Researcher: The surface this nanobody covers, on a PTS EIIA type-1 domain-containing protein from Companilactobacillus, combines hydrophobic side chains with acidic loops and helices.

The target sequence is: MIKLFKSSKKIAIKAPVSGKIIPLESVSDEVFAQKMMGDGIAIIPNDGQIVSPVDGTIGMIADTKHALGITTKNGLEVILHLGIDTVELNGSPFKMEVTNGAIVKAGQPIASMDIEQIQEAKKDPVVMTLFTNSSEKIKEFNPKSGNTNISEDVADIILN

The starting binder is: QVQLVESGGGLVQAGGSLRLSCAASGSTSSIRVMGWYRQAPGKERELVAAIDVDIGVTYYADSVKGRFTISRDNAKNTVYLQMNSLKPEDTAVYYCAARISDSRKLYWGQGTQVTVSS

Co-folded model of the target and the binder:
Amino acid sequence: MIKLFKSSKKIAIKAPVSGKIIPLESVSDEVFAQKMMGDGIAIIPNDGQIVSPVDGTIGMIADTKHALGITTKNGLEVILHLGIDTVELNGSPFKMEVTNGAIVKAGQPIASMDIEQIQEAKKDPVVMTLFTNSSEKIKEFNPKSGNTNISEDVADIILN
Amino acid sequence: QVQLVESGGGLVQAGGSLRLSCAASGSTSSIRVMGWYRQAPGKERELVAAIDVDIGVTYYADSVKGRFTISRDNAKNTVYLQMNSLKPEDTAVYYCAARISDSRKLYWGQGTQVTVSS
């Protein structure tokens, strides 16, 4: 079996934010912890700069800017969700650096979030990278744990 | 506080279709996710489908993918489950569930019986 044939379906996931990687199951919100929105990884942020975790196309930016959708070339659908219940802050903590239809590279700046504002509102600033079609598209998902810098590799995905 | 009322269950032959509805009332502006679970006799309650109310993203269990469609009426705080190509193993009580902002837990309806005969 040749190397090119074996590697055609692998995606490295980069840290969208600097912080501490925790298992998605450790997030206190049952929707995310029970993977109702797909498998994924969670990072407790220590800085508000946000980059794309994958190469892809921006397909959705929430009206309140608390979430972005990115579709990879291979059809993996990724939601970058900025905090829990942060939709209620009406976009105040978030600034977008991209628009719908933008082509992005992994590690490219795409947004910023004001962690202090989120915490002052008594909301959890955890950043989640969710694969909403994971049950269809993902054969293996291998997340890391512990501290990470922005743009470091934090997970590998092997597609079906 | 939210109240969820399911309707649309019933008896159907294998290969048939049903459409379930879940109407939400009360503090509905706080709802962040709505979905459907089901529980067959002697089994644990399992997630069937969910929709994020704010961004419209949907999720389906593998067992129903391609056959069931979750949708939401933007104006009526109502979520639907269109169930096509029904199989005897889809027989269960179907529960509507909602996740409310700041609660971190799911709220449940009373359930509606779906019975698929072979």

How do they meet?

Modeller: All structures and binding effects here come from computer prediction, not laboratory measurement. Numbering is sequential along each chain, without an antibody scheme. The binder's CDR2 lies against target Met60, Ile79 and their neighbours, while binder Tyr37, Leu47 and Tyr59 gather around target Met36. CDR3 faces target Asp29, Asp85 and Glu88. Each round mutates the best binder so far, called the reference.

Researcher: Is the variant with Val57→Phe, Ile100→Asp, Asp102→Pro and Ser103→Thr a stronger binder?

Modeller: No, it's predicted to be far weaker. In the reference, CDR2's Val57 rests on target Ile79 and Thr132, and CDR3's Asp102 makes a backbone hydrogen bond to target Asp85. Phenylalanine may be too bulky, and proline cannot donate such a bond, but the variant has no reliable placement to confirm either idea.

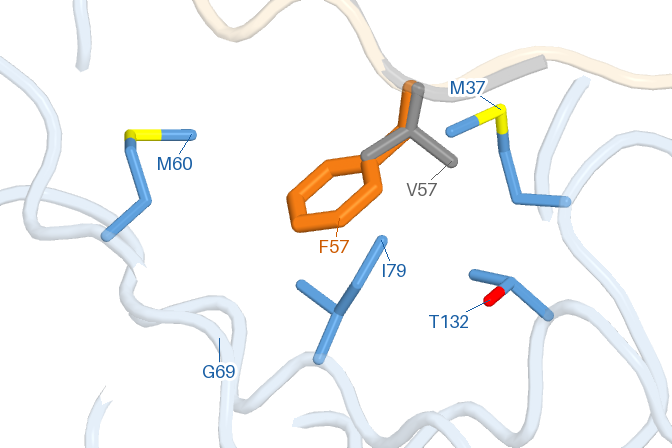
Binder Val57→Phe, with the old side chain gray, the new one orange, and target residues including Ile79 and Thr132 blue. These views use one predicted model apiece and draw its polar contacts as dashes; the description keeps to bonds found in a majority of the models.

Researcher: Do Ser101→Lys, Asp102→Gly, Arg104→Pro and Lys105→Arg, all in CDR3, bring about stronger binding than the reference's?

Modeller: Yes, stronger binding is predicted, and this becomes the reference. Gly102 gives up a salt bridge to target Lys123 but removes a negative charge beside target Asp85 and Glu88, plausibly easing repulsion. Pro104 trades a salt bridge to target Asp85 for a backbone hydrogen bond with target Glu30. Lys101 and Arg105 lie against target Glu88 and Glu30, respectively. No single mutation can take the credit.

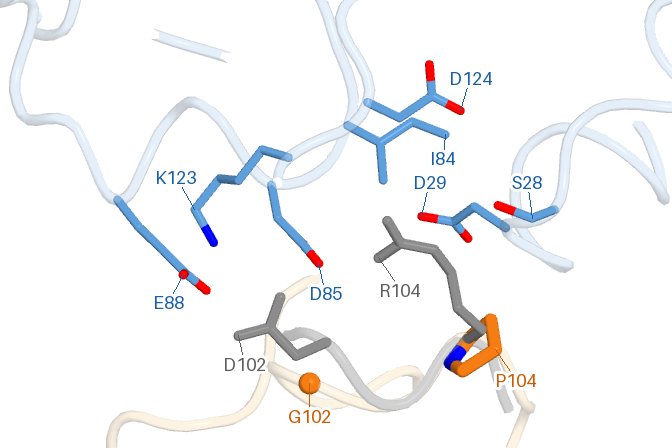
Binder Arg104→Pro and Asp102→Gly near target Asp29, Asp85, Glu88 and Lys123.

Researcher: Can you tell me how binding shifts, if at all, with Arg32→Ala, Asp54→Leu, Arg99→Lys and Lys101→Phe?

Modeller: It shifts sharply downward in the prediction, leaving no dependable complex. The reference's Arg32 in CDR1 and Arg99 in CDR3 both pair with target Asp29 and Asp85, while its Asp54 touches target Val87. Removing the binder's positive charges at 32 and 101 may suit this acidic surface poorly.

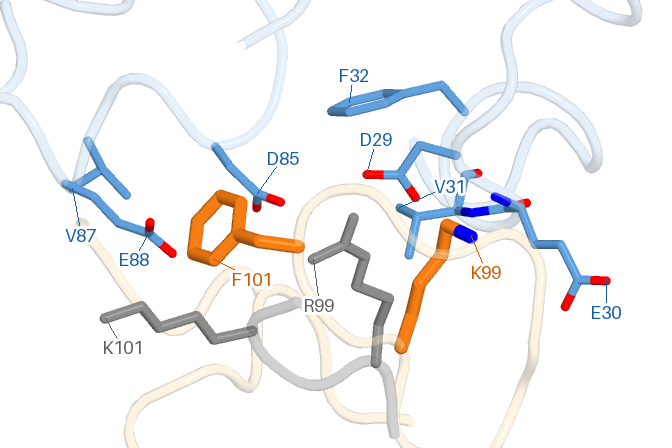
Binder Arg99→Lys and Lys101→Phe, overlaid on the reference pose, near target Asp29, Asp85 and Glu88.

Researcher: Is the Ser30→Arg, Arg32→Asn, Arg99→Lys and Ser103→Asn variant a stronger binder?

Modeller: Yes, far stronger by prediction, and all four carry forward. In CDR1, Arg30 forms a salt bridge with target Glu88 where serine had no steady partner, while Asn32 lets go of target Asp29 and Asp85. Lys99 still bridges both acids, and Asn103 only grazes them. Positive charge may now be better distributed. Lys99 also appears in the previous round, so its company evidently matters.

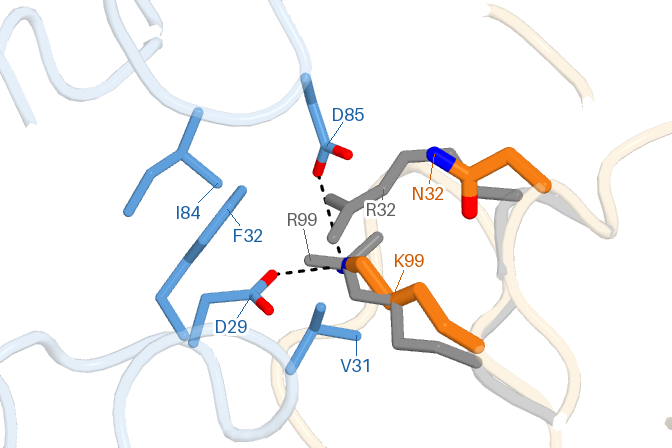
Binder Arg99→Lys and Arg32→Asn near target Asp29, Val31 and Asp85.

Researcher: Do Ala50→Met, Lys101→Tyr, Gly102→Ser and Arg105→Asn strengthen binding?

Modeller: No, modelled binding weakens greatly. Tyr101 spreads over target Asp85, Val87 and Glu88, and Ser102 adds a hydrogen bond to that aspartate, but Asn105 loses target Glu30. The binder also shifts, taking its Val33 and Tyr37 off target Met36. The larger Met50 in CDR2 still touches that methionine and may crowd it.

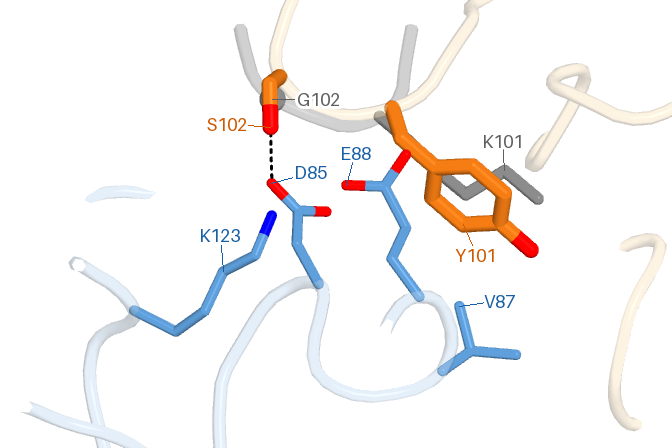
Binder Lys101→Tyr and Gly102→Ser near target Asp85, Val87 and Glu88.

Researcher: How does binding shift, if at all, with Met34→Val and Ile51→Leu?

Modeller: Predicted binding shifts upward, and both join the reference. CDR1 position 34 only brushes target Met36 before and after, CDR2 position 51 loses a faint contact with target Met37, and binder Tyr60 loses its backbone hydrogen bond to target Ser135. These contacts don't explain the gain; packing within the nanobody might.

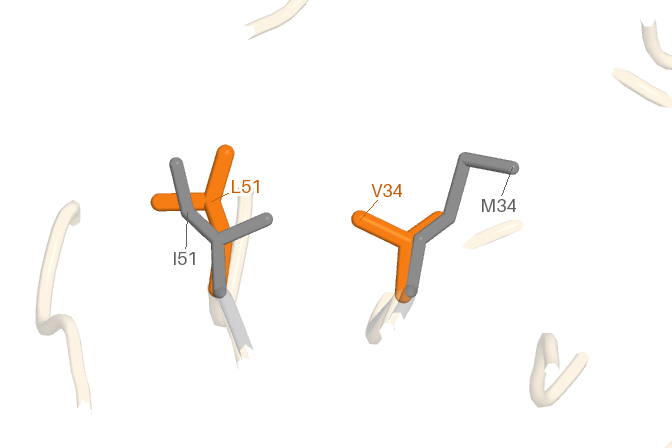
Binder Met34→Val and Ile51→Leu, with no target residue close enough to be drawn.

Researcher: Is the Ile100→Val and Lys101→Tyr variant a stronger binder?

Modeller: No, it's predicted to bind about as well, so the reference stays. Neither side chain at binder position 100 steadily touches the target. Tyr101 keeps lysine's contacts with target Val87 and Glu88 and adds target Asp85, without evident benefit. This suggests that tyrosine alone doesn't account for the fifth round's decline.

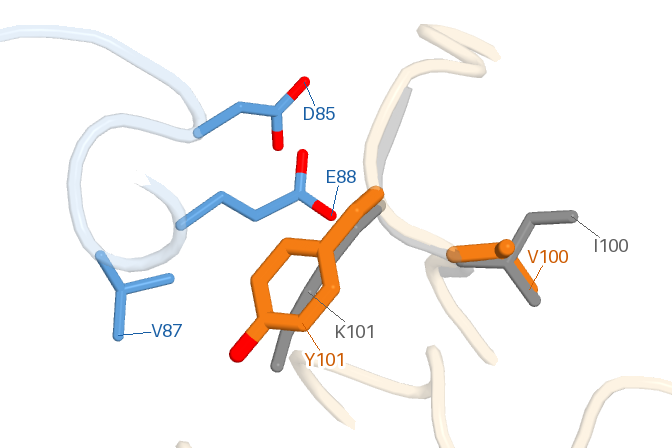
Binder Lys101→Tyr and Ile100→Val near target Asp85, Val87 and Glu88.

Researcher: Do Val33→Phe and Leu106→Ser bring about stronger binding?

Modeller: No, computed binding weakens. CDR1's Phe33 reaches beyond target Val31 to Met36 and Met37, and CDR3's Ser106 adds hydrogen bonds to target Glu30 and Gln34. However, the binder moves: its Arg30 loses the salt bridge to target Glu88, its Leu47 leaves target Met36, and its Glu46 approaches the like charge of target Glu136. Those costs may outweigh the additions.

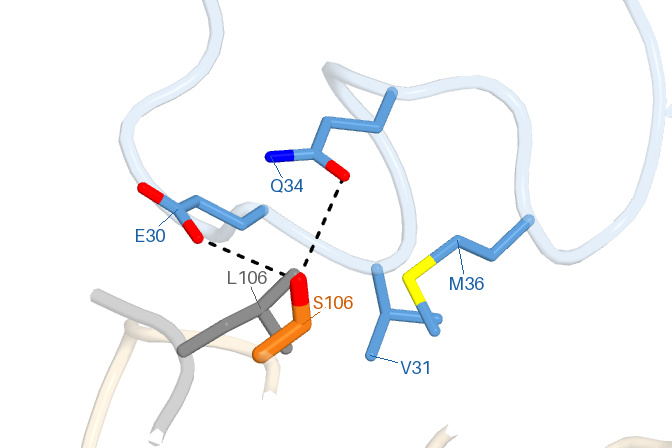
Binder Leu106→Ser near target Glu30, Gln34 and Met36.

Researcher: Can you tell me how binding responds to Gly35→Glu and Pro104→Val?

Modeller: It falls steeply in the prediction, and the variant's placement is uncertain. CDR1's Gly35 skims target Met36, so glutamate could force bulk and charge into a hydrophobic spot. Valine may also loosen the CDR3 shape that lets Pro104 bond to the backbone of target Glu30.

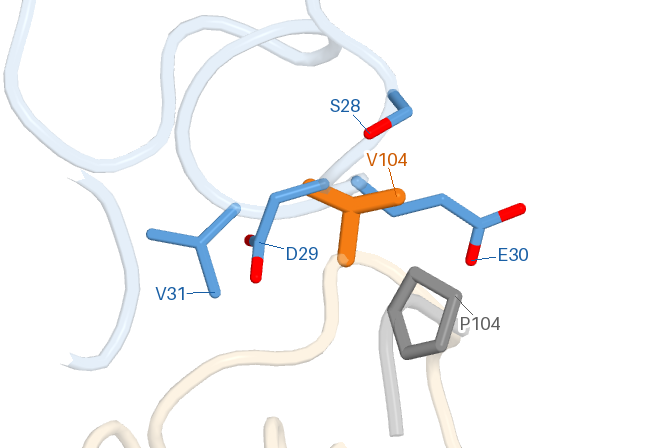
Binder Pro104→Val, overlaid on the reference pose, near target Asp29, Glu30 and Val31.

Researcher: Is the Arg30→Phe, Val34→Phe, Lys99→Met and Leu106→Tyr variant a stronger binder?

Modeller: No, it's expected to be much weaker, with no trustworthy bound structure. Uncharged side chains cannot replace the salt bridges from binder Arg30 to target Glu88 or from binder Lys99 to target Asp29 and Asp85. That is a likely cost, though the added rings could also interfere.

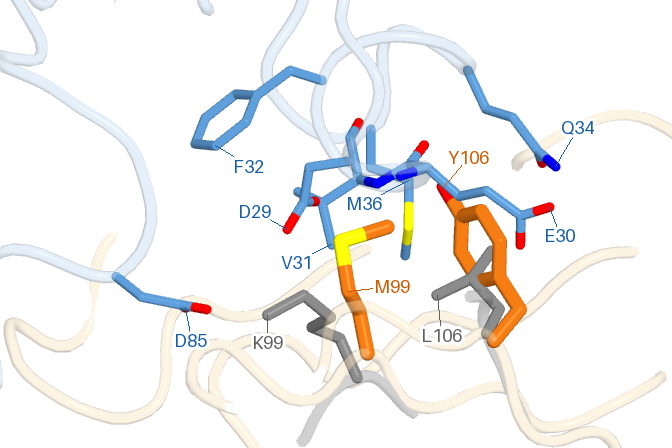
Binder Leu106→Tyr and Lys99→Met, overlaid on the reference pose, near target Asp29, Met36 and Asp85.

Researcher: Do Ile55→Val and Leu106→Ala give stronger binding than the reference?

Modeller: No, predicted binding weakens greatly. CDR2's Ile55 nestles against target Met60, Ala62 and Ala67, and CDR3's Leu106 against target Glu30 and Met36. Shortening both probably thins the hydrophobic packing at separate sites, although the new contacts are unresolved.

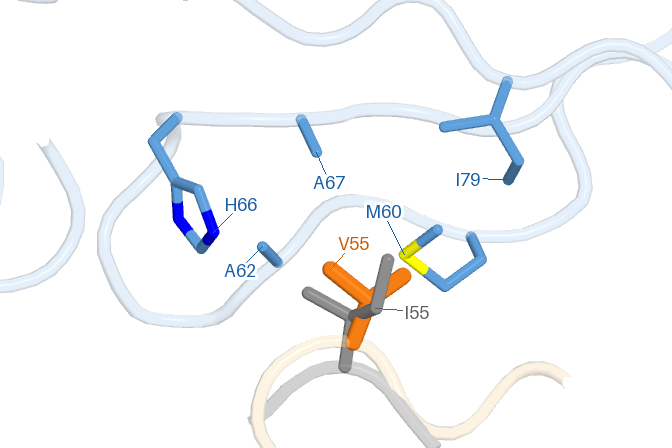
Binder Ile55→Val near target Met60, Ala62 and Ala67.

Researcher: How does binding shift, if at all, with Asp54→Ser, Lys99→His, Arg105→Asn and Leu106→Asn?

Modeller: It shifts far downward by computation, and no convincing arrangement emerges. Histidine is shorter than lysine and mostly neutral, so it seems a poor partner for target Asp29 and Asp85. The asparagines remove the charge that pairs with target Glu30 and the leucine that covers target Met36.

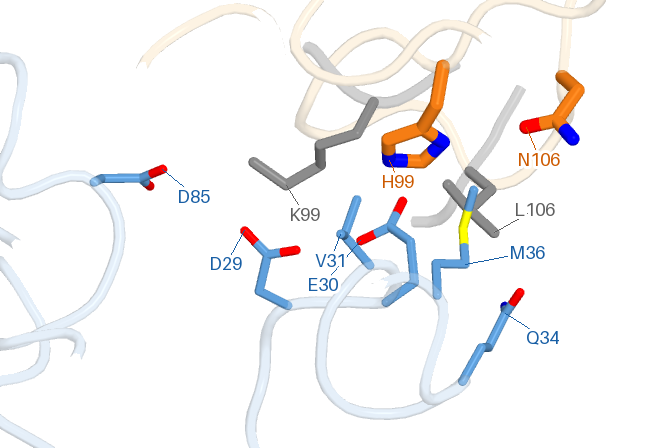
Binder Lys99→His and Leu106→Asn near target Asp29, Glu30, Met36 and Asp85.

Researcher: Is the Val33→Asn, Val34→Phe, Gly35→Asp and Asp52→Gly variant a stronger binder?

Modeller: No, it's modelled as far weaker and cannot be placed reliably. The reference's Val33 sits on target Val31, and the other three positions lightly touch target Met36 or Met37. Polar or charged groups in CDR1 may be unwelcome against these hydrophobic residues, and glycine could slacken CDR2.

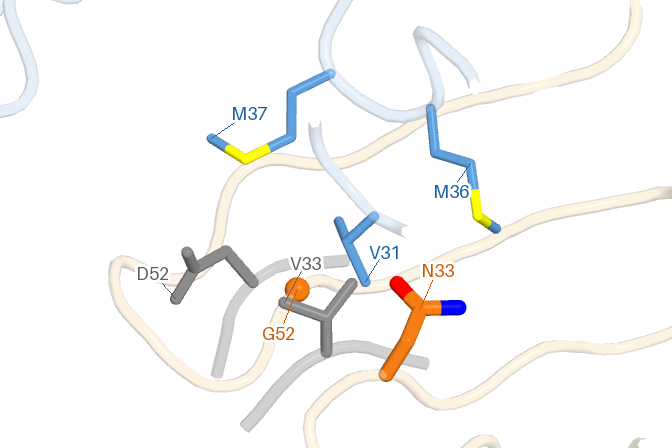
Binder Val33→Asn and Asp52→Gly near target Val31, Met36 and Met37.

Researcher: Do Asp52→Tyr, Asp54→Ile, Arg105→Leu and Leu106→Pro bring about stronger binding?

Modeller: No, computed binding is much weaker, with the geometry left uncertain. The reference holds target Glu30 through a salt bridge from Arg105 and a backbone hydrogen bond from Leu106. Leucine has no charge and proline no amide hydrogen, so both links may fail. The bulkier CDR2 residues could also crowd target Met37 and Val87.

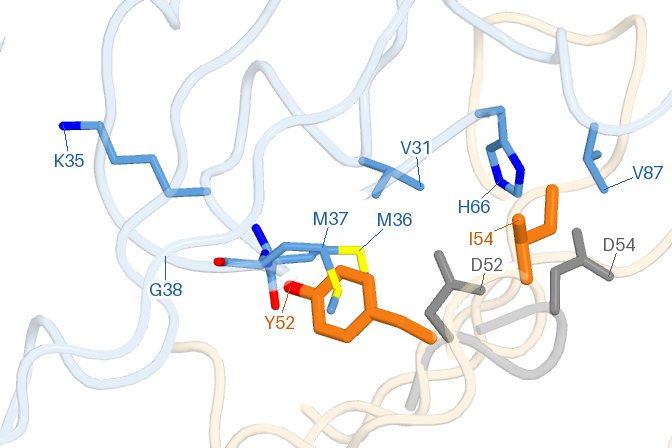
Binder Asp54→Ile and Asp52→Tyr, overlaid on the reference pose, near target Met37 and Val87.

Researcher: Can you tell me how binding shifts with Lys99→Asn and Gly102→Lys?

Modeller: It drops a long way in the prediction, which offers no credible complex. Asparagine cannot keep the salt bridges to target Asp29 and Asp85, and a lysine at binder position 102 apparently doesn't compensate. It may even disturb the backbone hydrogen bond that glycine makes to target Asp85.

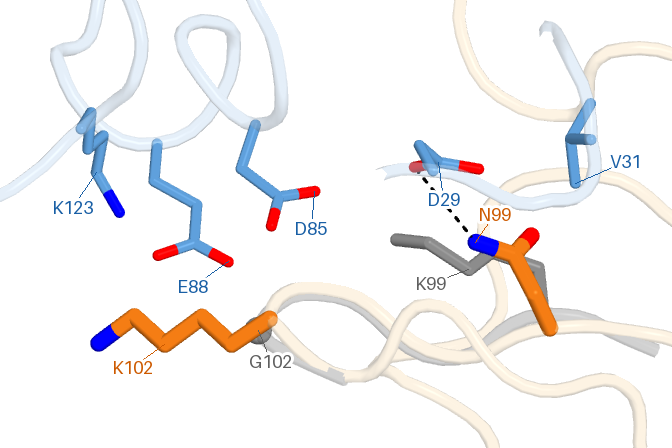
Binder Lys99→Asn and Gly102→Lys near target Asp29, Asp85 and Lys123.

Researcher: Is the Val33→Ile, Asp54→Glu, Val57→Pro and Arg105→Val variant a stronger binder?

Modeller: No, it's predicted to be far weaker, without a settled position on the target. The first two mutations enlarge side chains already touching target Val31 and Val87. Proline may distort CDR2 where it meets target Ile79 and Thr132, and Val105 cannot pair with the charge of target Glu30. Their effects can't be separated.

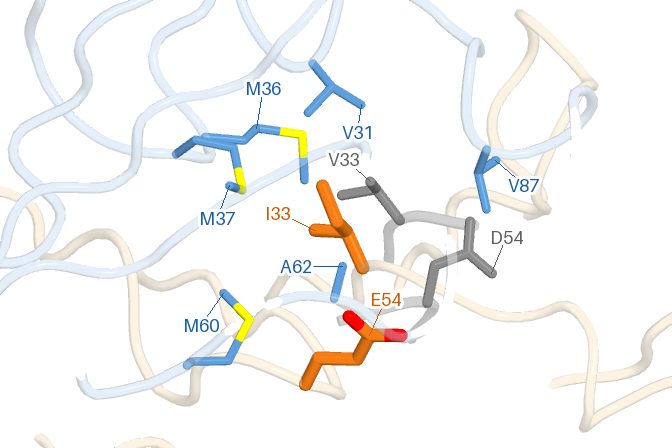
Binder Val33→Ile and Asp54→Glu near target Val31, Met36 and Val87.

Researcher: Which design is best overall?

Modeller: The reference from the sixth round, predicted to bind far more strongly than the start. It carries Ser30→Arg, Arg32→Asn, Met34→Val, Ile51→Leu, Arg99→Lys, Ser101→Lys, Asp102→Gly, Ser103→Asn, Arg104→Pro and Lys105→Arg, and its interface is modelled with confidence.

Its sequence is: QVQLVESGGGLVQAGGSLRLSCAASGSTSRINVVGWYRQAPGKERELVAALDVDIGVTYYADSVKGRFTISRDNAKNTVYLQMNSLKPEDTAVYYCAAKIKGNPRLYWGQGTQVTVSS

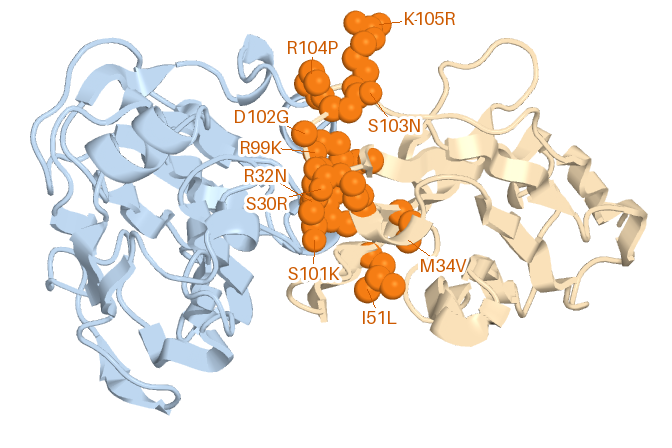
The whole final complex, with the target pale blue, the binder pale orange, and side chains that differ from the start as orange spheres.

Researcher: What does this target want from a binder?

Modeller: The predictions favor well-placed positive side chains: binder Lys99 between target Asp29 and Asp85, binder Arg30 at target Glu88, and binder Arg105 at target Glu30. They also favor a CDR3 whose backbone bonds to target Asp85 and Glu30, here through Gly102, Pro104 and Leu106. Binder position 101 appears to accept lysine or tyrosine.

For the hydrophobic areas, they favor keeping binder Val33 on target Val31, binder Ile55 on target Met60, and binder Val57 on target Ile79, with the binder's Tyr37, Leu47, Ala50, Tyr59 and Leu106 around target Met36.

They disfavor neutralizing binder positions 99 and 105, adding bulk or charge beside target Met36, and trimming binder Ile55 and Leu106 together. Since every round changes several residues, these preferences for individual positions remain inferences.